Reading a nanobody interface with a Streptomyces DUF3052 protein

How does a binder hold on to a surface crowded with negative charge? This site, on a DUF3052 domain-containing protein from Streptomyces, sets loops rich in aspartate and glutamate beside a small nonpolar patch. Carboxylates are well solvated, so covering them carries a cost that new contacts must repay. All structures here are modelled, so read every binding effect as a prediction, not a measurement.

The target: MSDCGDRLGFTRGQLVLEIGEDDDVDDDVRSSIEQVIGRTLLDEDHEGEVDVVLFWFRLGDGDLADLLMDALGRLADGGRVLLLTPNPGKPGHVDTDEIVGAAPSAGGLAAGTIAAGAWTATRLVRPTAPDARG

The starting nanobody, with both chains numbered sequentially: QLQLVESGGGLVQPGGSLRLSCAASGFDISKTRTAWVRQPHGKGLEYIATIRGRSGSIYYSDSVKGRFTISRDNAKNTLYLQMNSLKPEDTAMYYCARLQPIAFRGREYKGQGTQVTVSS

Backbone model:
Amino acid sequence: MSDCGDRLGFTRGQLVLEIGEDDDVDDDVRSSIEQVIGRTLLDEDHEGEVDVVLFWFRLGDGDLADLLMDALGRLADGGRVLLLTPNPGKPGHVDTDEIVGAAPSAGGLAAGTIAAGAWTATRLVRPTAPDARG
Amino acid sequence: QLQLVESGGGLVQPGGSLRLSCAASGFDISKTRTAWVRQPHGKGLEYIATIRGRSGSIYYSDSVKGRFTISRDNAKNTLYLQMNSLKPEDTAMYYCARLQPIAFRGREYKGQGTQVTVSS
């Protein structure tokens, strides 16, 4: 069993919304995450804010910036989007420059990558507002 | 090669029942979003019942909720639609479809369809 859920920063009890699930996703990654959080992944029928959006995205799935904006909008305070894109050489691979370029347009900040089997996870968060007290 | 083959259509009286089948190959219905879609003659497509991949969560349109039941046999890679209390307005070509994972349209693939005709 992969320790992928721990390496991806999941903790017990988190609400994790999965977007882009299809037969090409990594079932070991999915299982590892569910084991760490202690519950099944939520699907798009879930209403309300979540702690993490687990987003499987391939080139051709749509406008990345628009989809990331929607995903970031689903987050509770302190939450993150974990964007899973196919590795180089795999169908649907997304260049790192494309992800980094889309994050600001979506109102987010890219904060590092982690290997996840045949996928690469990019962490995205909303920027912290400056403290107005000076 | 992706393939979807619908069967089970036919002529039925109002109030009757039919069961449609969709044999899928080239992909795993237990891990994909699939749906029944119908098209009345000369009209647009209506997505009437959807079942999600791994979770198996089901959605019905208001037009069929309570009368139609989507199901699947994952071991046979086959999708079903049980249609009860059929009405003349259910007359349409019925297709099963593999849906795009993020949006409800786009790279959708559907079979040749099976005709359902409900007439007195």

Each round is compared with the parent sequence, meaning the best design so far.

Round 1. Would the S57K variant be a stronger or a weaker candidate for binding the target?

Result: Far stronger, by prediction. The binder's Ser57 hydrogen-bonds to target Asp43, whereas lysine forms salt bridges with Asp43 and Asp45. Its reach and positive charge probably suit this acidic loop. Binder Tyr59 also gains a hydrogen bond to target Asp45, while binder Arg52 stops resting against Asp43. S57K is carried forward.

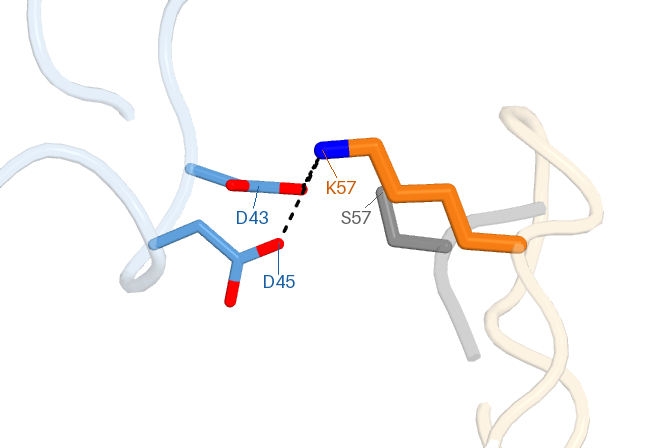
S57K beside target Asp43 and Asp45, with the old side chain gray, the new one orange and target residues blue. Here and below, any dashes link polar atoms that lie close in one sampled model; the text follows the consensus of the predictions, so the two can differ.

Round 2. True or false: K31R with I102R makes the nanobody a weaker binder.

Result: True, it is predicted to become much weaker. In the parent sequence, Lys31 pairs with target Asp27, and Ile102 lies against target Ile19, Phe55, Asp61 and Leu67. The variant cannot be placed reliably, and neither substitution can be blamed alone.

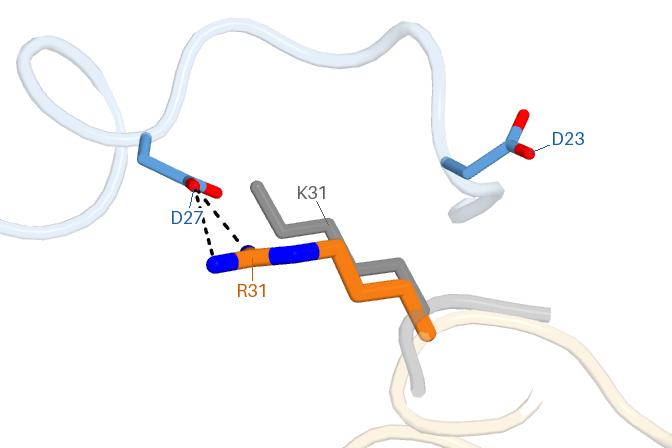
K31R with target Asp23 and Asp27.

Round 3. Would P101K hurt the binder's grip on the target?

Result: Yes, it is expected to weaken binding. Binder Pro101 fits against target Gly20 and Asp22, but lysine only grazes Gly20 and Glu44. Binder Arg54 also loses its backbone hydrogen bond to target Glu21. A charge that finds no salt bridge seems a poor trade for that fit.

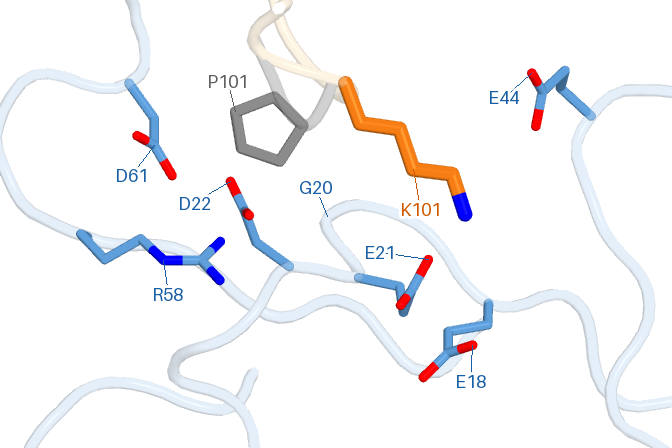
P101K among target Glu18, Gly20, Glu21, Asp22, Glu44, Arg58 and Asp61.

Round 4. Will R52G with G53D let the binder engage the target more strongly?

Result: No, far less strongly in the prediction, with no dependable bound arrangement. Glycine removes the binder's Arg52 side chain, which bridges to target Asp43, Glu44 and Asp45. Aspartate adds negative charge where binder Gly53 brushes target Glu21. Either change could plausibly do harm.

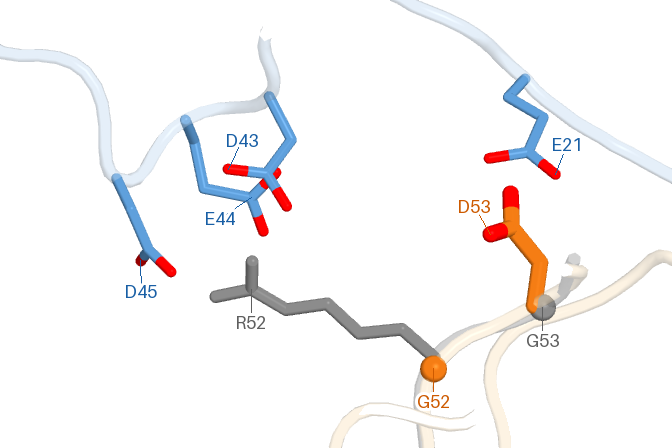
R52G and G53D laid onto the parent's pose, with target Glu21, Asp43, Glu44 and Asp45.

Round 5. What would you predict for complex formation after R52F and P101Y?

Result: It is predicted to be strongly disfavoured. Binder Phe52 leans on target Asp43 but cannot replace arginine's salt bridges, while Tyr101 trades proline's contacts for target Glu44. Binder Tyr59 gains packing with target Asp45, and binder Arg107 a hydrogen bond to the backbone of target Gly60. The lost charge pairing may outweigh these gains, though this round cannot separate the substitutions.

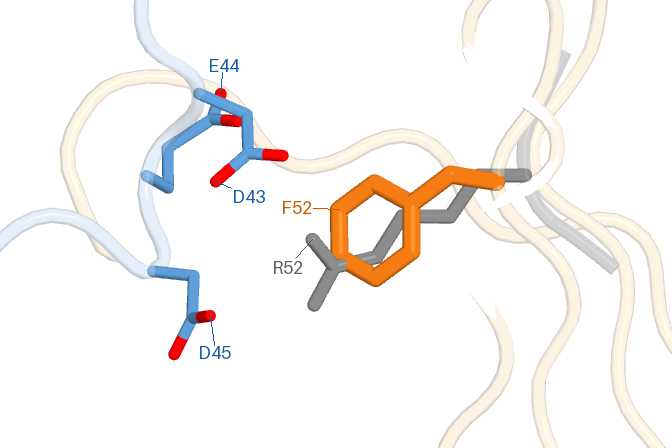
R52F with target Asp43, Glu44 and Asp45.

Round 6. Would F27K with K31R make a stronger or a weaker candidate?

Result: Much weaker, the model suggests. Binder Lys27 forms a salt bridge with target Asp23, which phenylalanine hardly reaches, and binder Arg31 adds hydrogen bonds to the target backbone at Asp23 and Val25. However, binder Arg98 loses its bridge to Asp23, and binder Arg54 loses hydrogen bonds to target Glu21 and Asp22. The new contacts appear to disrupt an existing network.

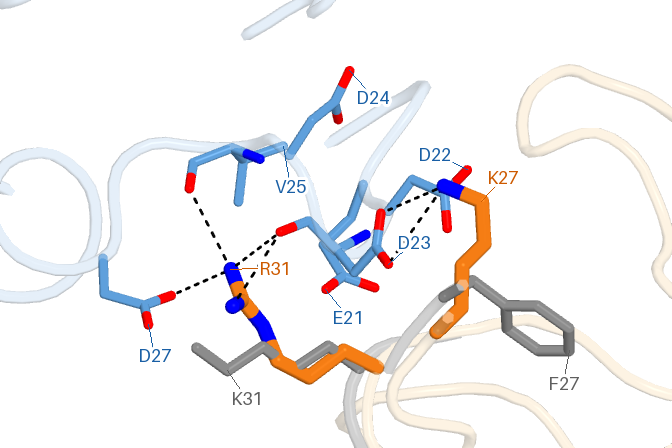
F27K and K31R with target Glu21 through Val25 and Asp27.

Round 7. True or false: D28T weakens binding.

Result: False; predicted binding barely shifts. Binder residue 28 hydrogen-bonds to target Asp23 through its backbone in both versions, which may explain the tolerance. Binder Ile102 picks up contact with target Gly20, but the parent sequence stays unchanged.

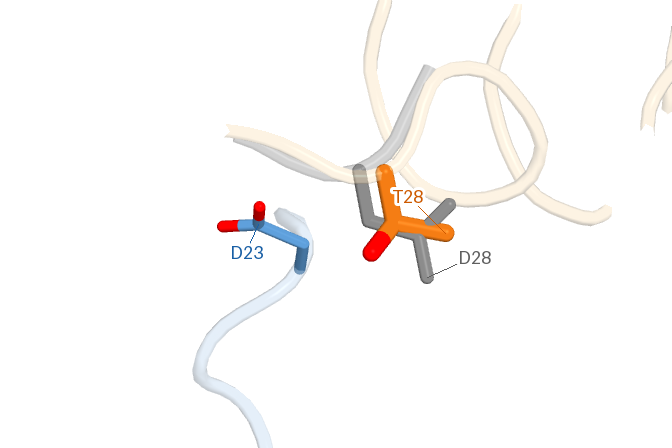
D28T with target Asp23.

Round 8. Would I102R with G106Y hurt the binder's grip?

Result: No, it is predicted to improve it. Binder Arg102 gives up isoleucine's nonpolar contacts and forms a salt bridge with target Asp61. The patch stays covered, as binder Ala103 settles onto target Phe55 and Leu67, and binder Phe104 gains contact with target Asp70. Binder Tyr106 skims target Glu44, where glycine has no lasting contact. The credit cannot be divided, and both substitutions join S57K in the parent sequence.

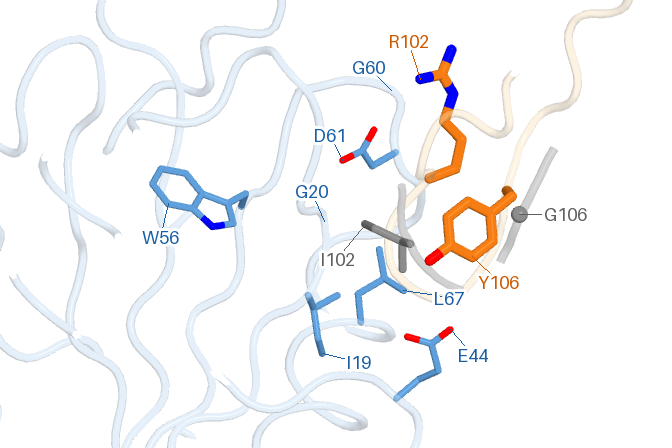
I102R and G106Y with target Ile19, Gly20, Glu44, Trp56, Gly60, Asp61 and Leu67.

Round 9. Will K31R alone let the binder engage the target more strongly?

Result: No, less strongly, as modelled. Binder Arg31 keeps lysine's salt bridge to target Asp27 and adds hydrogen bonds to the target backbone at Asp23 and Val25. These contacts do not explain the decline.

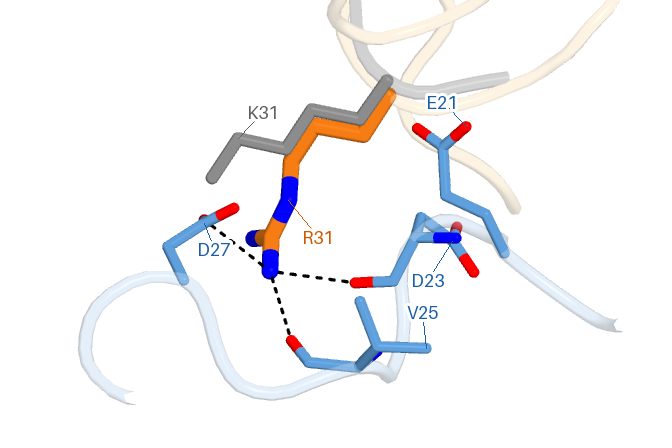
K31R with target Glu21, Asp23, Val25 and Asp27.

Round 10. How should P101Y alone affect complex formation?

Result: It is predicted to leave it about the same. Binder Tyr101 replaces proline's packing with a backbone hydrogen bond to target Gly20 and contact with Glu44. Binder Arg33 and Gln100 gain polar contacts with target Glu21 and Asp22, respectively, while binder Arg54, Ala103 and Phe104 lose some contact. The changes seem to cancel, and proline stays. This points to R52F as the likelier problem in round 5, although the parent sequence differs.

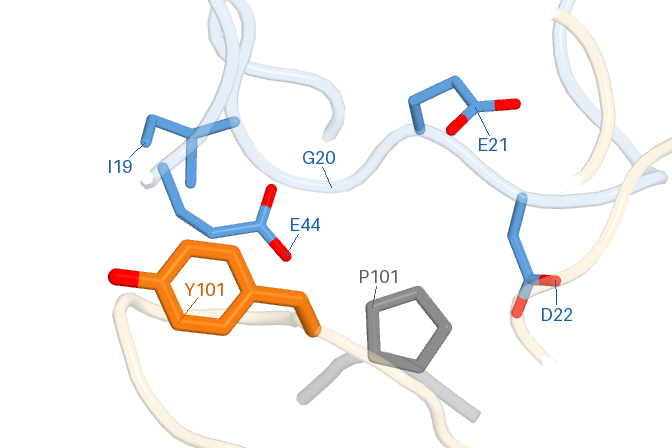
P101Y with target Ile19, Gly20, Glu21, Asp22 and Glu44.

Round 11. Would D28R with R98I give a stronger or a weaker candidate?

Result: Far weaker by prediction, and no trustworthy complex emerges. Binder Asp28 reaches target Asp23 through its backbone, whereas binder Arg98 needs its charge to pair with target Asp22 and Asp23. That makes R98I the natural suspect, but it is not tested alone.

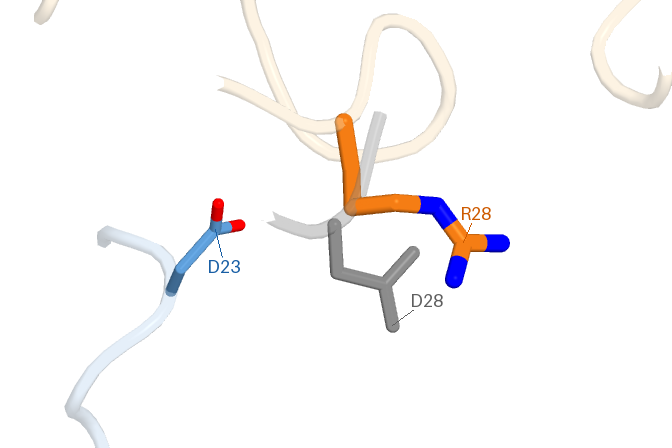
D28R with target Asp23.

Round 12. True or false: A103T makes the nanobody a weaker binder.

Result: True, computed binding becomes much weaker. Binder Ala103 sits against target Phe55 and Leu67, while threonine meets Asp61 and Leu67. Binder Pro101 loses its packing, and binder Arg102 gains a bridge to target Asp22 but presses against the like-charged target Arg58. The branched side chain may push the binder's loop out of place.

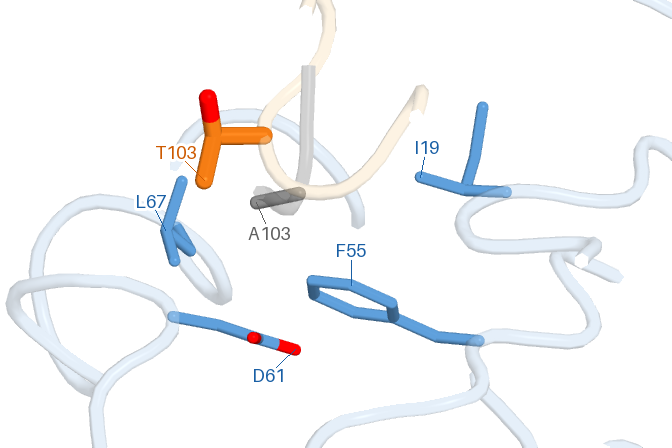
A103T with target Ile19, Phe55, Asp61 and Leu67.

Round 13. Would F104E hurt the binder's grip?

Result: Yes, predicted binding falls sharply, and the variant's placement is uncertain. Binder Phe104 nestles among target Ile19, Phe55, Leu67, Asp70 and Ala71. Glutamate would bring a carboxylate onto this mostly nonpolar surface and near Asp70, both probably costly.

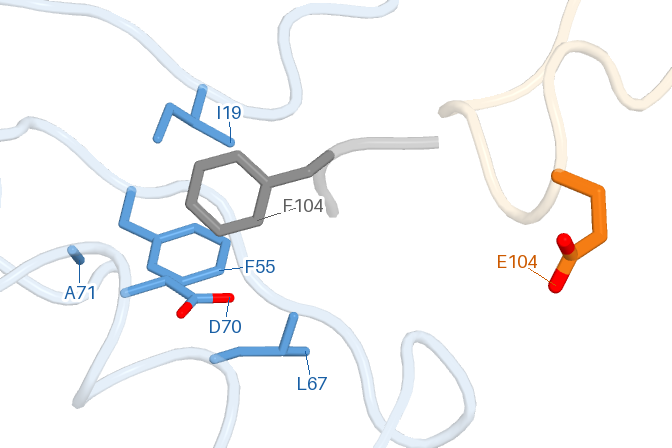
F104E laid onto the parent's pose, with target Ile19, Phe55, Leu67, Asp70 and Ala71.

Round 14. Will T32H with P101H strengthen engagement?

Result: No, it is expected to be far weaker. Binder Thr32 rests on target Asp23, and binder Pro101 on target Gly20 and Asp22. With the histidines, the model finds no convincing fit, so the cause remains open. Bulk at 101 is an incomplete explanation, since tyrosine is tolerated.

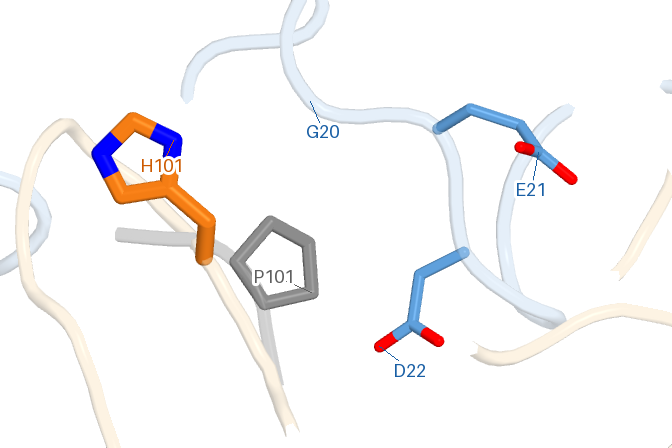
P101H laid onto the parent's pose, with target Gly20, Glu21 and Asp22.

Round 15. What do you expect Y106R to do to complex formation?

Result: It is predicted to be heavily disfavoured. Binder Tyr106 only brushes target Glu44, and arginine finds no stable partner. Elsewhere, binder Arg54 loses its backbone hydrogen bond to target Glu21, and binder Ala103 and Phe104 part from target Phe55 and Ile19, respectively. Tyrosine's direct contact hardly explains so large an effect; perhaps it supports the loop's shape.

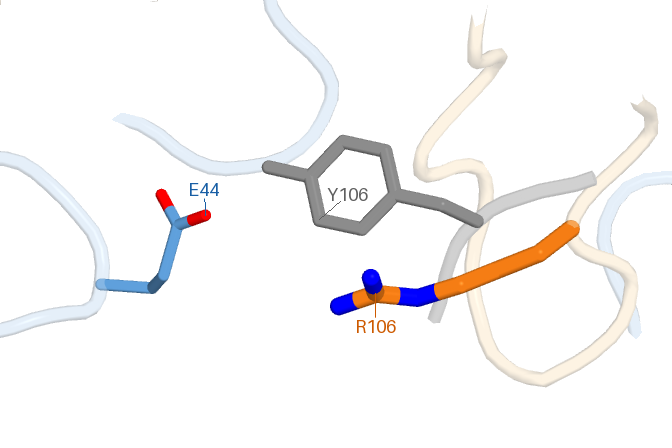
Y106R with target Glu44.

Round 16. Would K57R with F104L be a stronger or a weaker candidate?

Result: Weaker, according to the prediction. Binder Arg57 preserves the salt bridges to target Asp43 and Asp45, but binder Leu104 retains only target Leu67 from phenylalanine's broad footprint. Reduced packing is the likelier cause, though the substitutions are not separated.

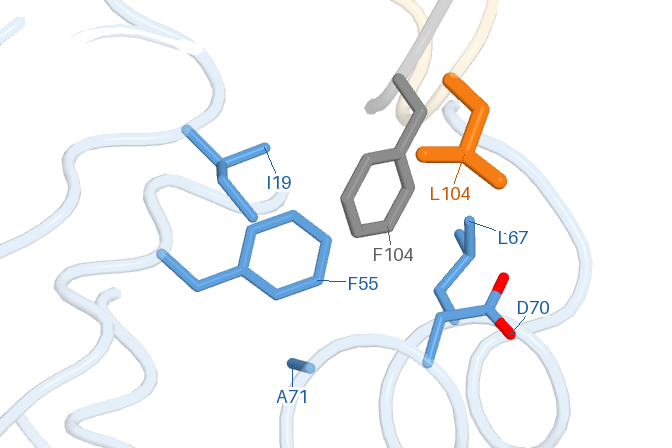
F104L with target Ile19, Phe55, Leu67, Asp70 and Ala71.

Round 17. True or false: A103G weakens binding.

Result: False, the nanobody is predicted to bind more strongly. Binder Gly103 gives up alanine's packing against target Phe55 and Leu67 and only skims that area. The contacts alone do not explain the gain. Since threonine fares much worse than alanine, space may be tight here, or the loop may benefit from glycine's backbone freedom. A103G is kept.

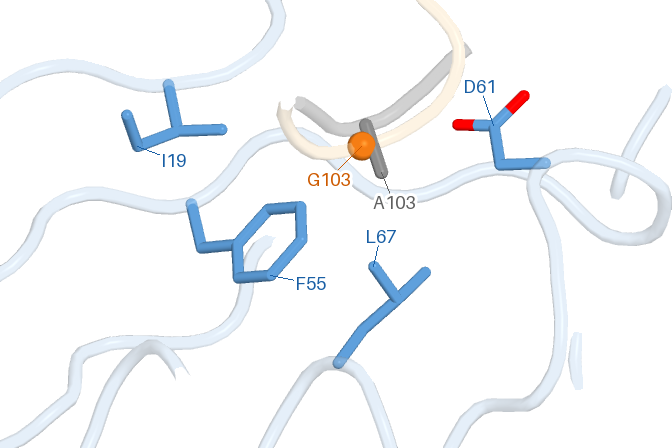
A103G with target Ile19, Phe55, Asp61 and Leu67.

The best design in the series carries S57K, I102R, A103G and G106Y. It ranks far above the start in predicted binding, and its interface is modelled with confidence.

Its sequence: QLQLVESGGGLVQPGGSLRLSCAASGFDISKTRTAWVRQPHGKGLEYIATIRGRSGKIYYSDSVKGRFTISRDNAKNTLYLQMNSLKPEDTAMYYCARLQPRGFRYREYKGQGTQVTVSS

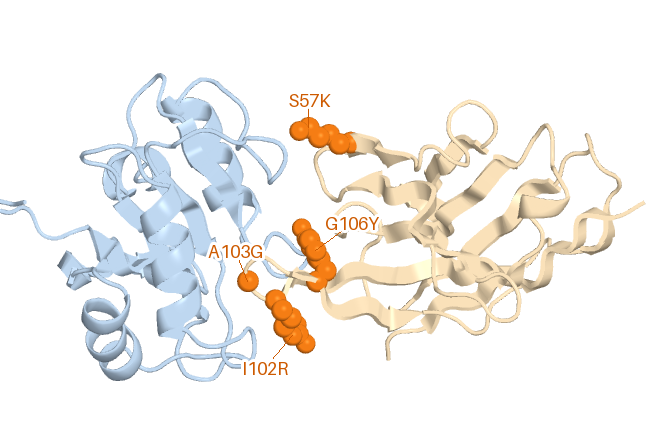
The final complex, with the target pale blue, the binder pale orange and side chains that differ from the start as orange spheres.

What, then, does this target want? The predictions favour positive side chains placed where they can pair with its carboxylates. Binder Arg33, Arg52 and Lys57 serve the target loop from Asp43 to Asp45. Binder Lys31, Arg54 and Arg98 cover target Glu21 to Asp23 and Asp27, while binder Arg102 reaches target Asp61. For the nonpolar patch, they favour a broad aromatic ring at binder position 104, with glycine at 103. They also prefer tyrosine to arginine at 106, and accept proline or tyrosine at 101 and aspartate or threonine at 28.

The same predictions discourage adding positive charge indiscriminately, as with lysine at binder position 101, and swapping lysine for arginine at 31. They also argue against threonine at 103, an acid at 104 and, on the evidence of paired substitutions only, removing the binder's Arg52 or Arg98.